# Side-chain changes in a minibinder against an Acinetobacter DUF4065 protein

The target was a DUF4065 domain-containing protein from Acinetobacter.

Target sequence: MKALDMANYIVWYANSEHTDSDLTNLKLQKILYYVTTTLFKKNILDNSFNEVIGKWKLGPVFPSVYHEFKNFGGRPITSTIPTIKYINNPHDESDFDFEIEEFDGAYFEVCHELECSIARKVVDALIQKDAFELVNMTHKEPAWFNYESLIKEGDRTLEYNTSELKDARNII

Starting binder sequence: MREKSKILLRYARSFYRESKKRYKKDPTPENRRAYETAKGIYFTLLSYDRRGEDLSLTFLSMMLIALRAVRDHLR

Here is the predicted structure of the unmutated complex.
């Protein structure tokens, strides 16, 4: 499971069950962070989806996920990110084809029942908070505020480690 | 994704060159549209490749759909 897969699930679920939630890229990063930390705390996840989590000025960010949702700017996210599967033509390498696969939230739930159950509870707990409340929650954790001076000076190389993820606040 | 982007860049260049040649020989509206589409795709991919930047999957999927339409027109 990639971080983008879980991000797509959060978007799909929120747009299905929390239609007035104002889910921006900023809020998505914080909710995804707390889904990740909760999965770590429950010993369901042993890595951050093989993804970097950066310590940015407005809290934790998954840069790969942030990049994919950048086109929404500060507006609510209204769609998931598709998967592209490339198909080689074995008879003509100059020929190409591909499939565009839209995210299927219901199928994802079947494949990842436990992770999705936890993600829904975290989303339900956080989705109605405004973006700055979520940012403040992350800023109050030692994992972020111990590095505040470096972050404010523009250091974008700081990353969350496993110990910090397990020590994040309890959401559920 | 970088290796696949370079392969796509080569395909986009090929379709740009072929569509340009066809439009110059036979300037129909359909050939013009194929040429302009292939040109836009090729130079966008080239620009991102030169900067070492990745397109978002949403934007890339839109470009791939358009590039397939050019391929099918040229066949």
């Amino acid at each position: 499971m990639k971080a983008l897969d879980m991000a797509n699930y959060i978007v799909w679920y929120a747009n299905s069950e929390h239609t007035d939630s104002d889910l921006t890229n900023l809020k998505l990063q914080k909710i995804l962070y707390y889904v990740t930390t909760t999965l770590f705390k429950k010993n369901i996840l042993d890595n951050s989806f093989n993804e970097v989590i950066g310590k940015w000025k407005l809290g934790p960010v998954f840069p790969s996920v942030y990049h994919e949702f950048k086109n929404f700017g500060g507006r609510p996210i209204t769609s998931t990110i598709p998967t592209i599967k490339y198909i080689n033509n074995p008879h003509d390498e100059s020929d190409f084809d591909f499939e565009i696969e839209e995210f299927d939230g219901a199928y994802f739930e079947v494949c990842h029942e436990l992770e999705c159950s936890i993600a829904r509870k975290v989303v339900d707990a956080l989705i109605q908070k405004d973006a700055f409340e979520l940012v403040n929650m992350t800023h109050k954790e030692p994992a972020w505020f111990n590095y505040e001076s470096l972050i404010k000076e523009g250091d974008r190389t700081l990353e969350y480690n496993t110990s910090e993820l397990k020590d994040a606040r309890n959401i559920i | 994704m970088r290796e696949k982007s370079k392969i796509l860049l080569r395909y986009a260049r090929s379709f740009y060159r072929e569509s340009k040649k066809r439009y110059k020989k036979d300037p129909t509206p359909e050939n013009r549209r194929a040429y302009e589409t292939a040109k836009g795709i090729y130079f966008t991919l080239l620009s991102y490749d030169r900067r070492g930047e990745d397109l978002s999957l949403t934007f890339l999927s839109m470009m791939l759909i358009a590039l397939r339409a050019v391929r099918d027109h040229l066949r």

All structures and binding outcomes here were predicted by computation, and none was measured.

## Helix 3 and its surroundings

The first step changed binder Leu60 to Ala and Ser61 to Met, which in helix 3 had rested on target Ile84 and Ile100, respectively. The pair was predicted to be about binding-neutral and was not kept. Ala60 only grazed Ile84, while Met61 reached target Pro82, Ile84 and Ile100, so the longer side chain may have compensated for the shorter one.

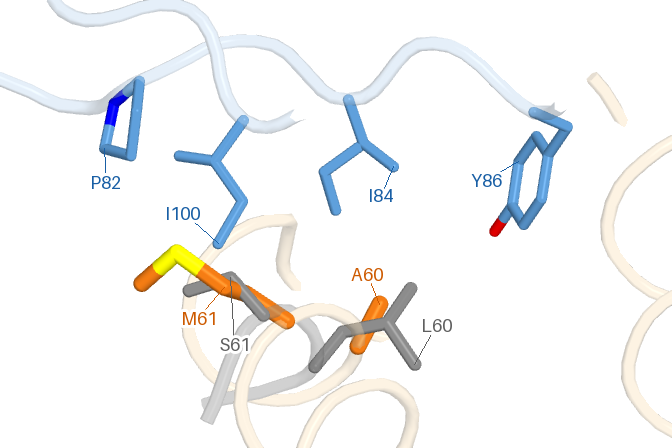
Leu60 to Ala and Ser61 to Met, with old side chains gray, new ones orange, and target Pro82, Ile84, Tyr86 and Ile100 blue. Dashes in these pictures mark polar contacts in a single prediction; the description keeps to bonds found in a majority of the models.

Binder Leu64 to Arg and Arg68 to Pro followed. Leu64 had lain against target Ile84 and Phe98, while Arg68 had formed a salt bridge with target Asp97 and a hydrogen bond to the Phe98 backbone. Together, the changes severely impaired predicted binding. The variant could not be placed reliably on the target. A charge in a hydrophobic patch and a proline within a helix were both plausible causes.

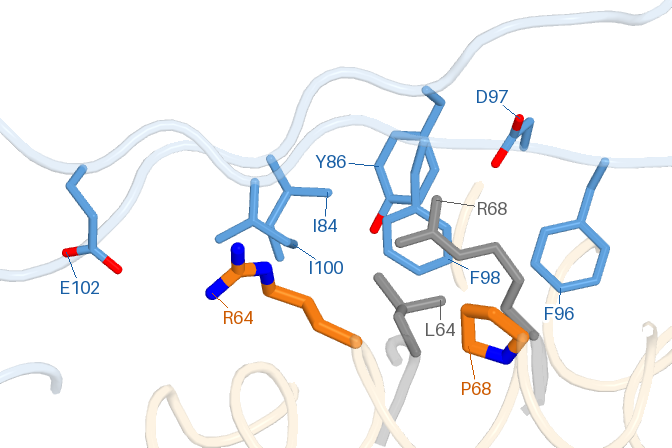
Leu64 to Arg and Arg68 to Pro, overlaid on the earlier pose, near target Ile84, Asp97 and Phe98.

Binder Ser61, which lay against target Ile100, was then changed to Trp. This sharply decreased the computed affinity. No dependable model of the complex emerged, possibly because a rigid indole could not fit where flexible methionine had.

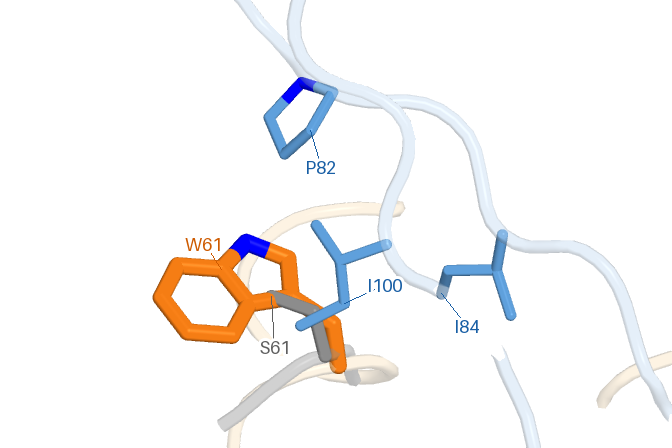
Ser61 to Trp, beside target Pro82, Ile84 and Ile100.

The next step changed binder Phe15 to Ile in helix 1 and Leu55 to Glu in the loop before helix 3. Phe15 had made no stable target contact, and Leu55 had only brushed target His67. The modelled result was essentially neutral for binding, and the starting sequence remained the working design. Neither new residue engaged the target any further, which probably explained the small effect.

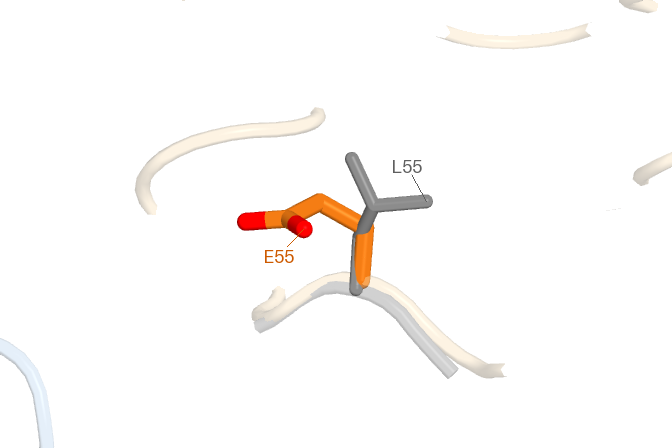
Leu55 to Glu, with no target residue near enough to be drawn.

## Helix 1 and the target surface around Phe96

Binder Tyr11 to Leu was combined with Leu64 to Trp. Tyr11 had touched target Ser94 and Phe96 and hydrogen-bonded to the Asp95 backbone, while Leu64 had covered target Ile84 and Phe98. The combination greatly weakened predicted binding and left the binder's position uncertain. Tryptophan may have crowded the target's strands, although its effect could not be separated from the loss of tyrosine.

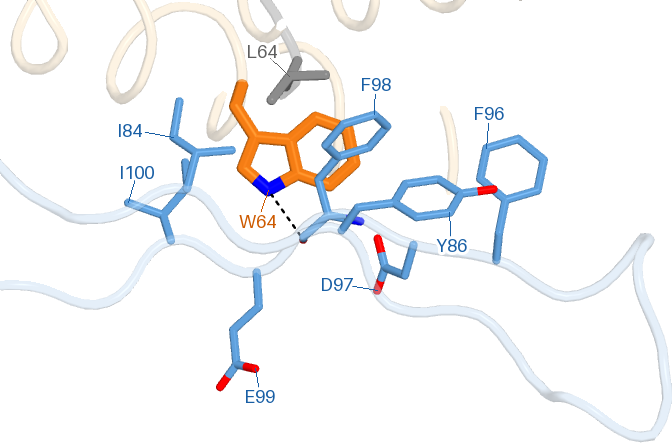
Leu64 to Trp, among target Ile84, Tyr86, Phe96, Phe98 and Ile100.

Binder Tyr11 to Ile replaced the same tyrosine, alongside Arg75 to His at the C-terminus, which had no lasting target contact. Expected affinity hardly altered, and neither change was retained. Ile11 met target Glu93 and Phe96, His75 stayed uninvolved, and binder Arg10 gained a salt bridge with Glu93. These contacts may have offset those lost with the tyrosine.

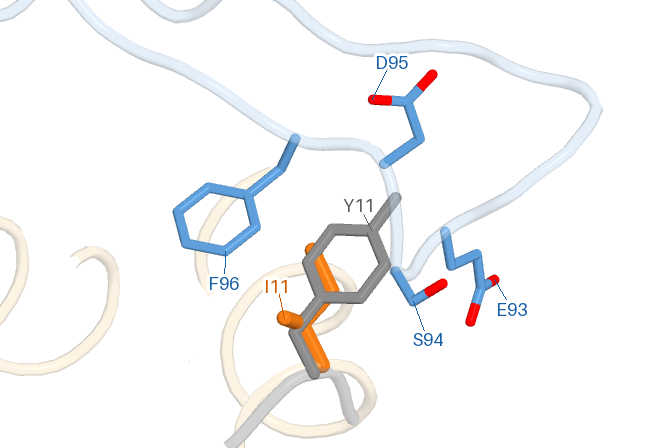
Tyr11 to Ile, with target Glu93, Ser94, Asp95 and Phe96.

Binder Ser14, a helix 1 residue with no consistent target contact, was changed to Phe. This was a large gain for predicted binding, and the variant became the working design. The ring lay against target Glu93 and Ser94, apparently spanning a gap that serine could not. Binder Lys4 also gained a backbone hydrogen bond to target Tyr86, while binder Ile7 and Tyr11 settled against target Tyr86 and Asn88, respectively.

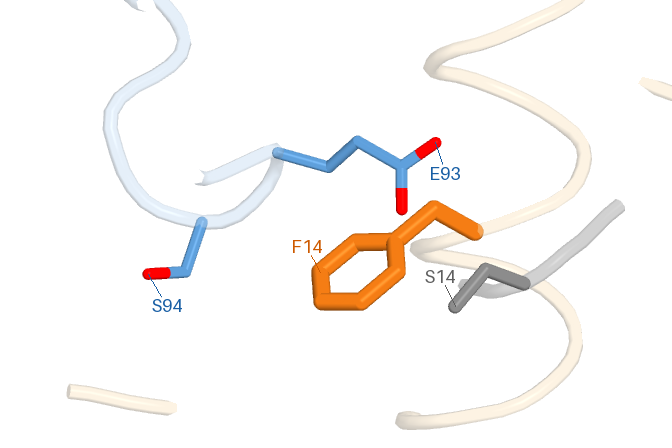
Ser14 to Phe, next to target Glu93 and Ser94.

Binder Arg10 to Glu and Arg71 to Lys came next. Arg10 had skimmed target Glu93, whereas Arg71 had contacted target Phe96, hydrogen-bonded to its backbone and formed a salt bridge with target Asp97. The pair strongly impaired modelled binding. Glu10 put a negative charge near Glu93, and Lys71 kept the Phe96 contacts without the salt bridge. Either change could have worsened the match to this acidic stretch.

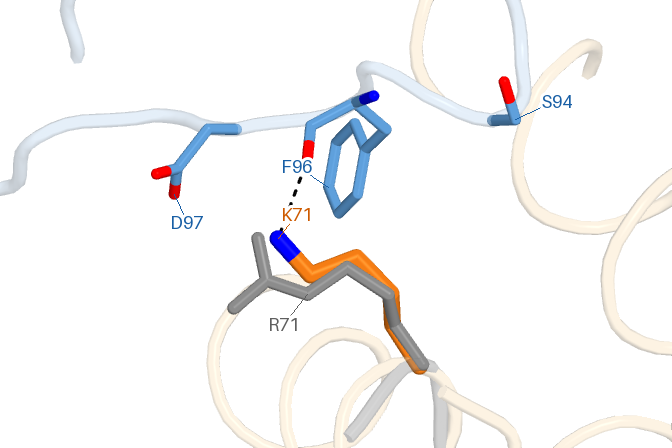
Arg71 to Lys, with target Ser94, Phe96 and Asp97.

## The target helix and neighbouring strands

In the binder loop, Ser56 to Ala removed a hydroxyl from a residue that had hydrogen-bonded to target Asn71. Predicted affinity fell steeply, and the change was set aside. No bound arrangement could be assigned with confidence, so the lost hydrogen bond was only a possible explanation in this sequence context.

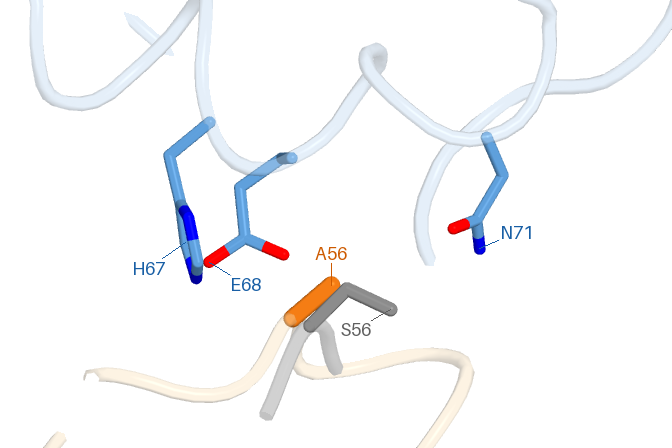
Ser56 to Ala, overlaid on the earlier pose, near target His67, Glu68 and Asn71.

Near the binder's N-terminus, Arg2 to Lys replaced a salt-bridge partner of target Glu68. The change was computed to be roughly binding-neutral and was not adopted. Lys2 made no persistent contact, and binder Ser61 lost its contact with target Ile100, suggesting that neither interaction was essential here.

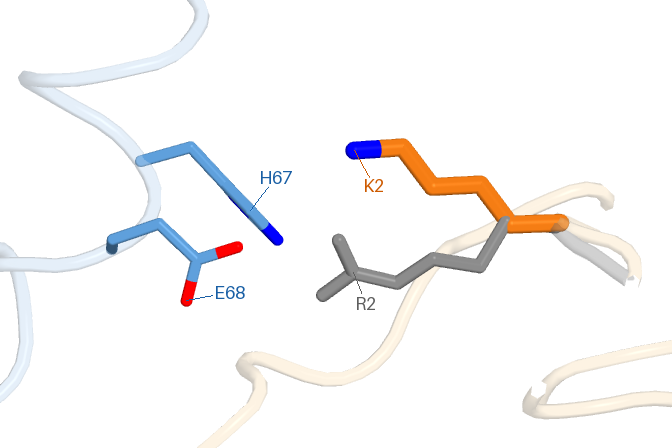
Arg2 to Lys, with target His67 and Glu68.

Binder Lys4 to Phe was paired with Leu64 to Val. Both original residues had touched target Ile84 and Tyr86, with Lys4 making a backbone hydrogen bond to Tyr86 and Leu64 also reaching target Phe96 and Phe98. The pair impaired predicted binding. Phe4 added contact with Phe98 but lacked the hydrogen bond, and Val64 met only target Phe98 and Ile100. Binder Leu60 also left Ile84, so poorer coverage of the hydrophobic patch may have contributed.

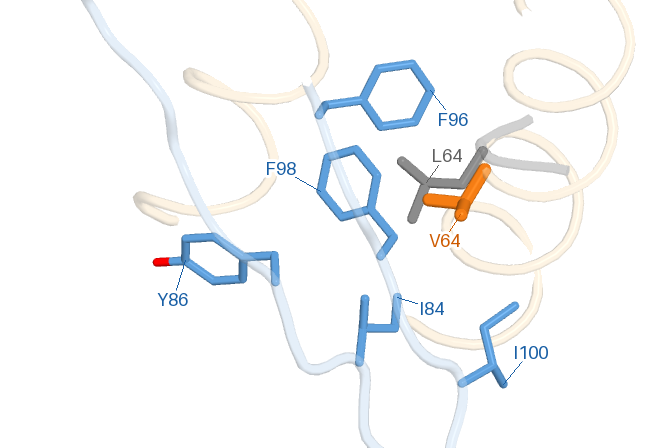
Leu64 to Val, facing target Ile84, Tyr86, Phe96, Phe98 and Ile100.

Binder Ser56 to Ala was then combined with Ser61 to Ala. Ser56 had hydrogen-bonded to target Asn71, and Ser61 had rested on target Ile100. The changes increased predicted affinity, and both entered the working design. Ala56 lightly touched target His67 and Glu68, while Ala61 kept the Ile100 contact. Since Ala56 alone had fared badly, the difference pointed to Ala61, whose methyl group probably suited both the helix and its nonpolar neighbour. The contacts alone did not explain the reversal.

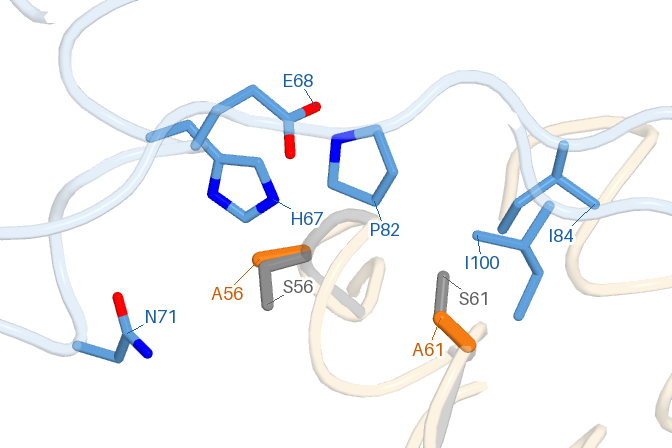
Ser56 to Ala and Ser61 to Ala, with target His67, Glu68, Asn71, Ile84 and Ile100.

## The flanks and centre of the interface

Binder Phe15, which by now lay against target Phe96, was changed to Leu. This was a large loss for predicted binding. Leu15 made no stable target contact, and although binder Ile7 and Leu8 reached Phe96, binder Arg2 lost its salt bridge and Lys4 its backbone hydrogen bond. The ring seemed to matter once it engaged the target, which it had not done when isoleucine was tolerated.

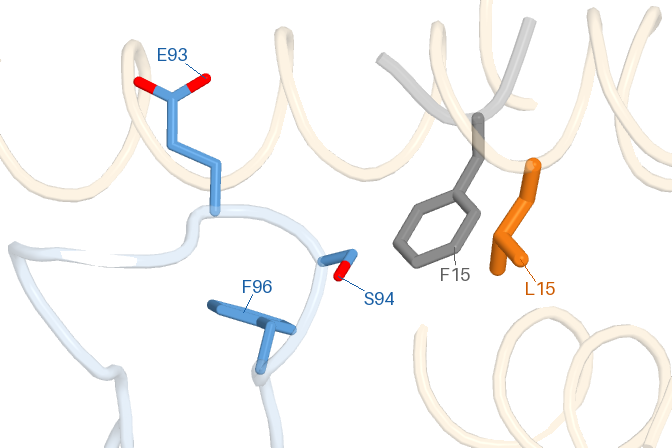
Phe15 to Leu, near target Glu93, Ser94 and Phe96.

Binder Ala56 to Pro altered a loop residue in slight contact with target His67 and Glu68. It greatly impaired computed binding. Pro56 sat against His67, but binder Lys4 lost contact with target Ile84, and binder Tyr11 lost a hydrogen bond to target Asn88. Proline's constrained backbone may have shifted how the binder was seated.

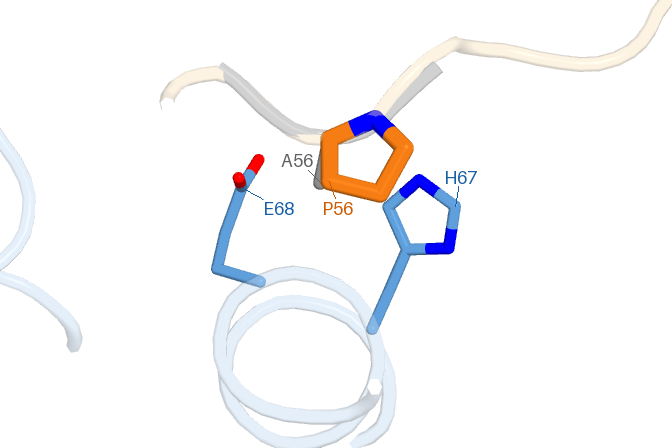
Ala56 to Pro, beside target His67 and Glu68.

Binder Arg2 to Pro was tried with Leu57 to Ala. Arg2 had paired with target Glu68, while Leu57 had leaned on target Glu68 and Ile81 and made a backbone hydrogen bond to Glu68. Modelled affinity decreased. Pro2 made no lasting contact, and Ala57 kept only the hydrogen bond. Because losing the salt bridge had been tolerated earlier, the missing leucine packing was the likelier cause, though it was not tested alone.

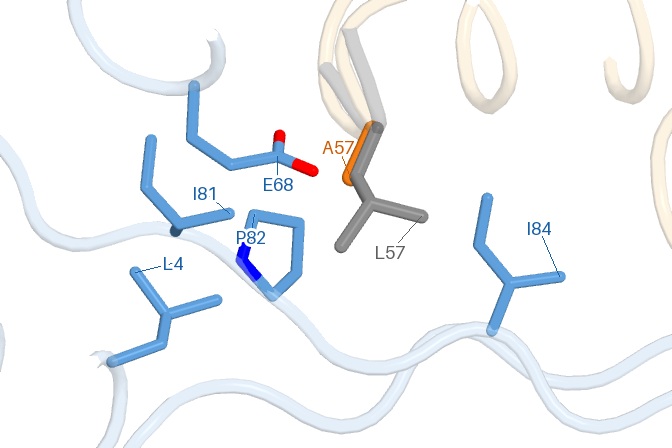
Leu57 to Ala, with target Leu4, Glu68, Ile81, Pro82 and Ile84.

The next step changed binder Ala61 to Gly and Leu64 to Phe. Ala61 had touched target Ile100, and Leu64 had sat among target Ile84, Tyr86, Phe96 and Phe98. The result was a loss for predicted binding. Phe64 kept the same partners, but Gly61 scarcely reached the target, and the hydrogen bonds from binder Lys4 and Tyr11 were lost. Glycine may have loosened the helix, or the larger ring may have displaced it.

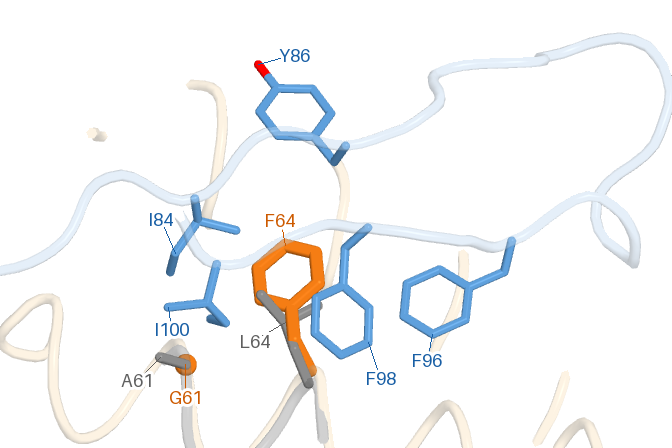
Ala61 to Gly and Leu64 to Phe, facing target Ile84, Tyr86, Phe96, Phe98 and Ile100.

Binder Leu55, in marginal contact with target His67, was changed to Ile. This severely weakened expected binding. Ile55 remained just as peripheral, so its own contacts did not explain the result. Elsewhere, despite some new contacts, binder Arg2 lost its salt bridge, and binder Lys4 lost its packing against target Ile84 and its hydrogen bond to target Tyr86.

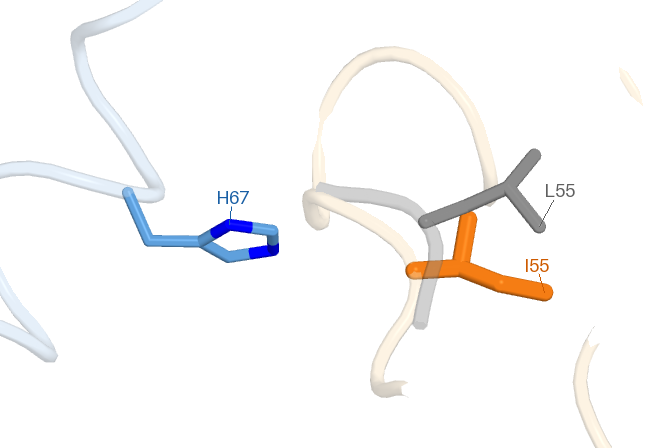
Leu55 to Ile, next to target His67.

Binder Leu8 to Ala in helix 1 was combined with Phe59 to Asn in helix 3. Leu8 had only grazed target Tyr86, and Phe59 had lain against target Asn71. The pair increased predicted affinity and was carried forward. Ala8 still made little contact, whereas Asn59 hydrogen-bonded to Asn71, and binder Ala56 gained a backbone hydrogen bond to target His67. An amide plausibly suited Asn71 better than a phenyl ring did, although neither change was isolated.

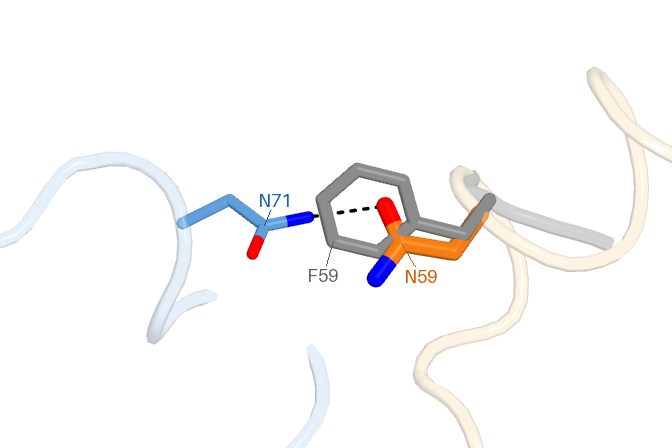
Phe59 to Asn, beside target Asn71.

## The interface as a whole

The best design carried Leu8 to Ala, Ser14 to Phe, Ser56 to Ala, Phe59 to Asn and Ser61 to Ala. Its interface was modelled with confidence, and it was predicted to bind far better than the starting sequence.

Best binder sequence: MREKSKIALRYARFFYRESKKRYKKDPTPENRRAYETAKGIYFTLLSYDRRGEDLALTNLAMMLIALRAVRDHLR

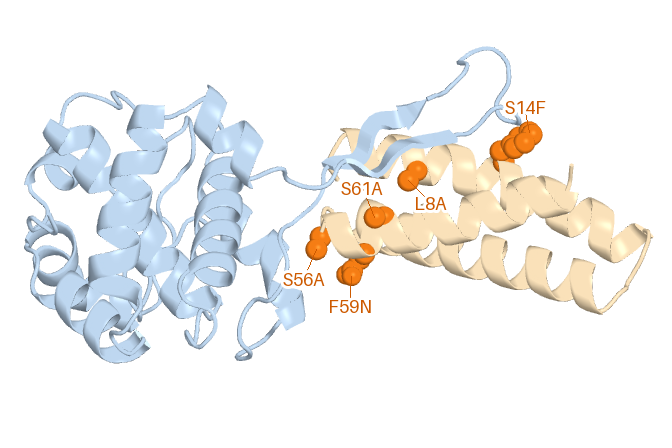
The whole complex, with the target pale blue, the binder pale orange and side chains that differ from the start as orange spheres.

The predictions favored a closely fitted hydrophobic face over target Ile81, Ile84, Tyr86, Phe96, Phe98 and Ile100, supplied by binder Leu57, Leu60, Leu64, Ile65 and Leu67, with a small alanine at 61. On binder helix 1, aromatic rings at 14 and 15 covered the target loop from Glu93 to Phe96, supported by Tyr11, while Lys4 and Ile7 held target Tyr86. Phe14 gave the clearest single predicted gain. At the edges, the preferred design paired binder Arg10 with target Glu93, binder Arg68 and Arg71 with target Asp97, and polar binder Thr58 and Asn59 with target Asn71.

Among single binder changes, the predictions disfavored tryptophan at 61, proline at 56, isoleucine at 55, leucine at 15, and alanine at 56 while serine remained at 61. Paired changes also argued, less directly, against replacing Leu64, shortening Leu57, putting glycine or proline in helix 3, or placing a negative charge near target Glu93.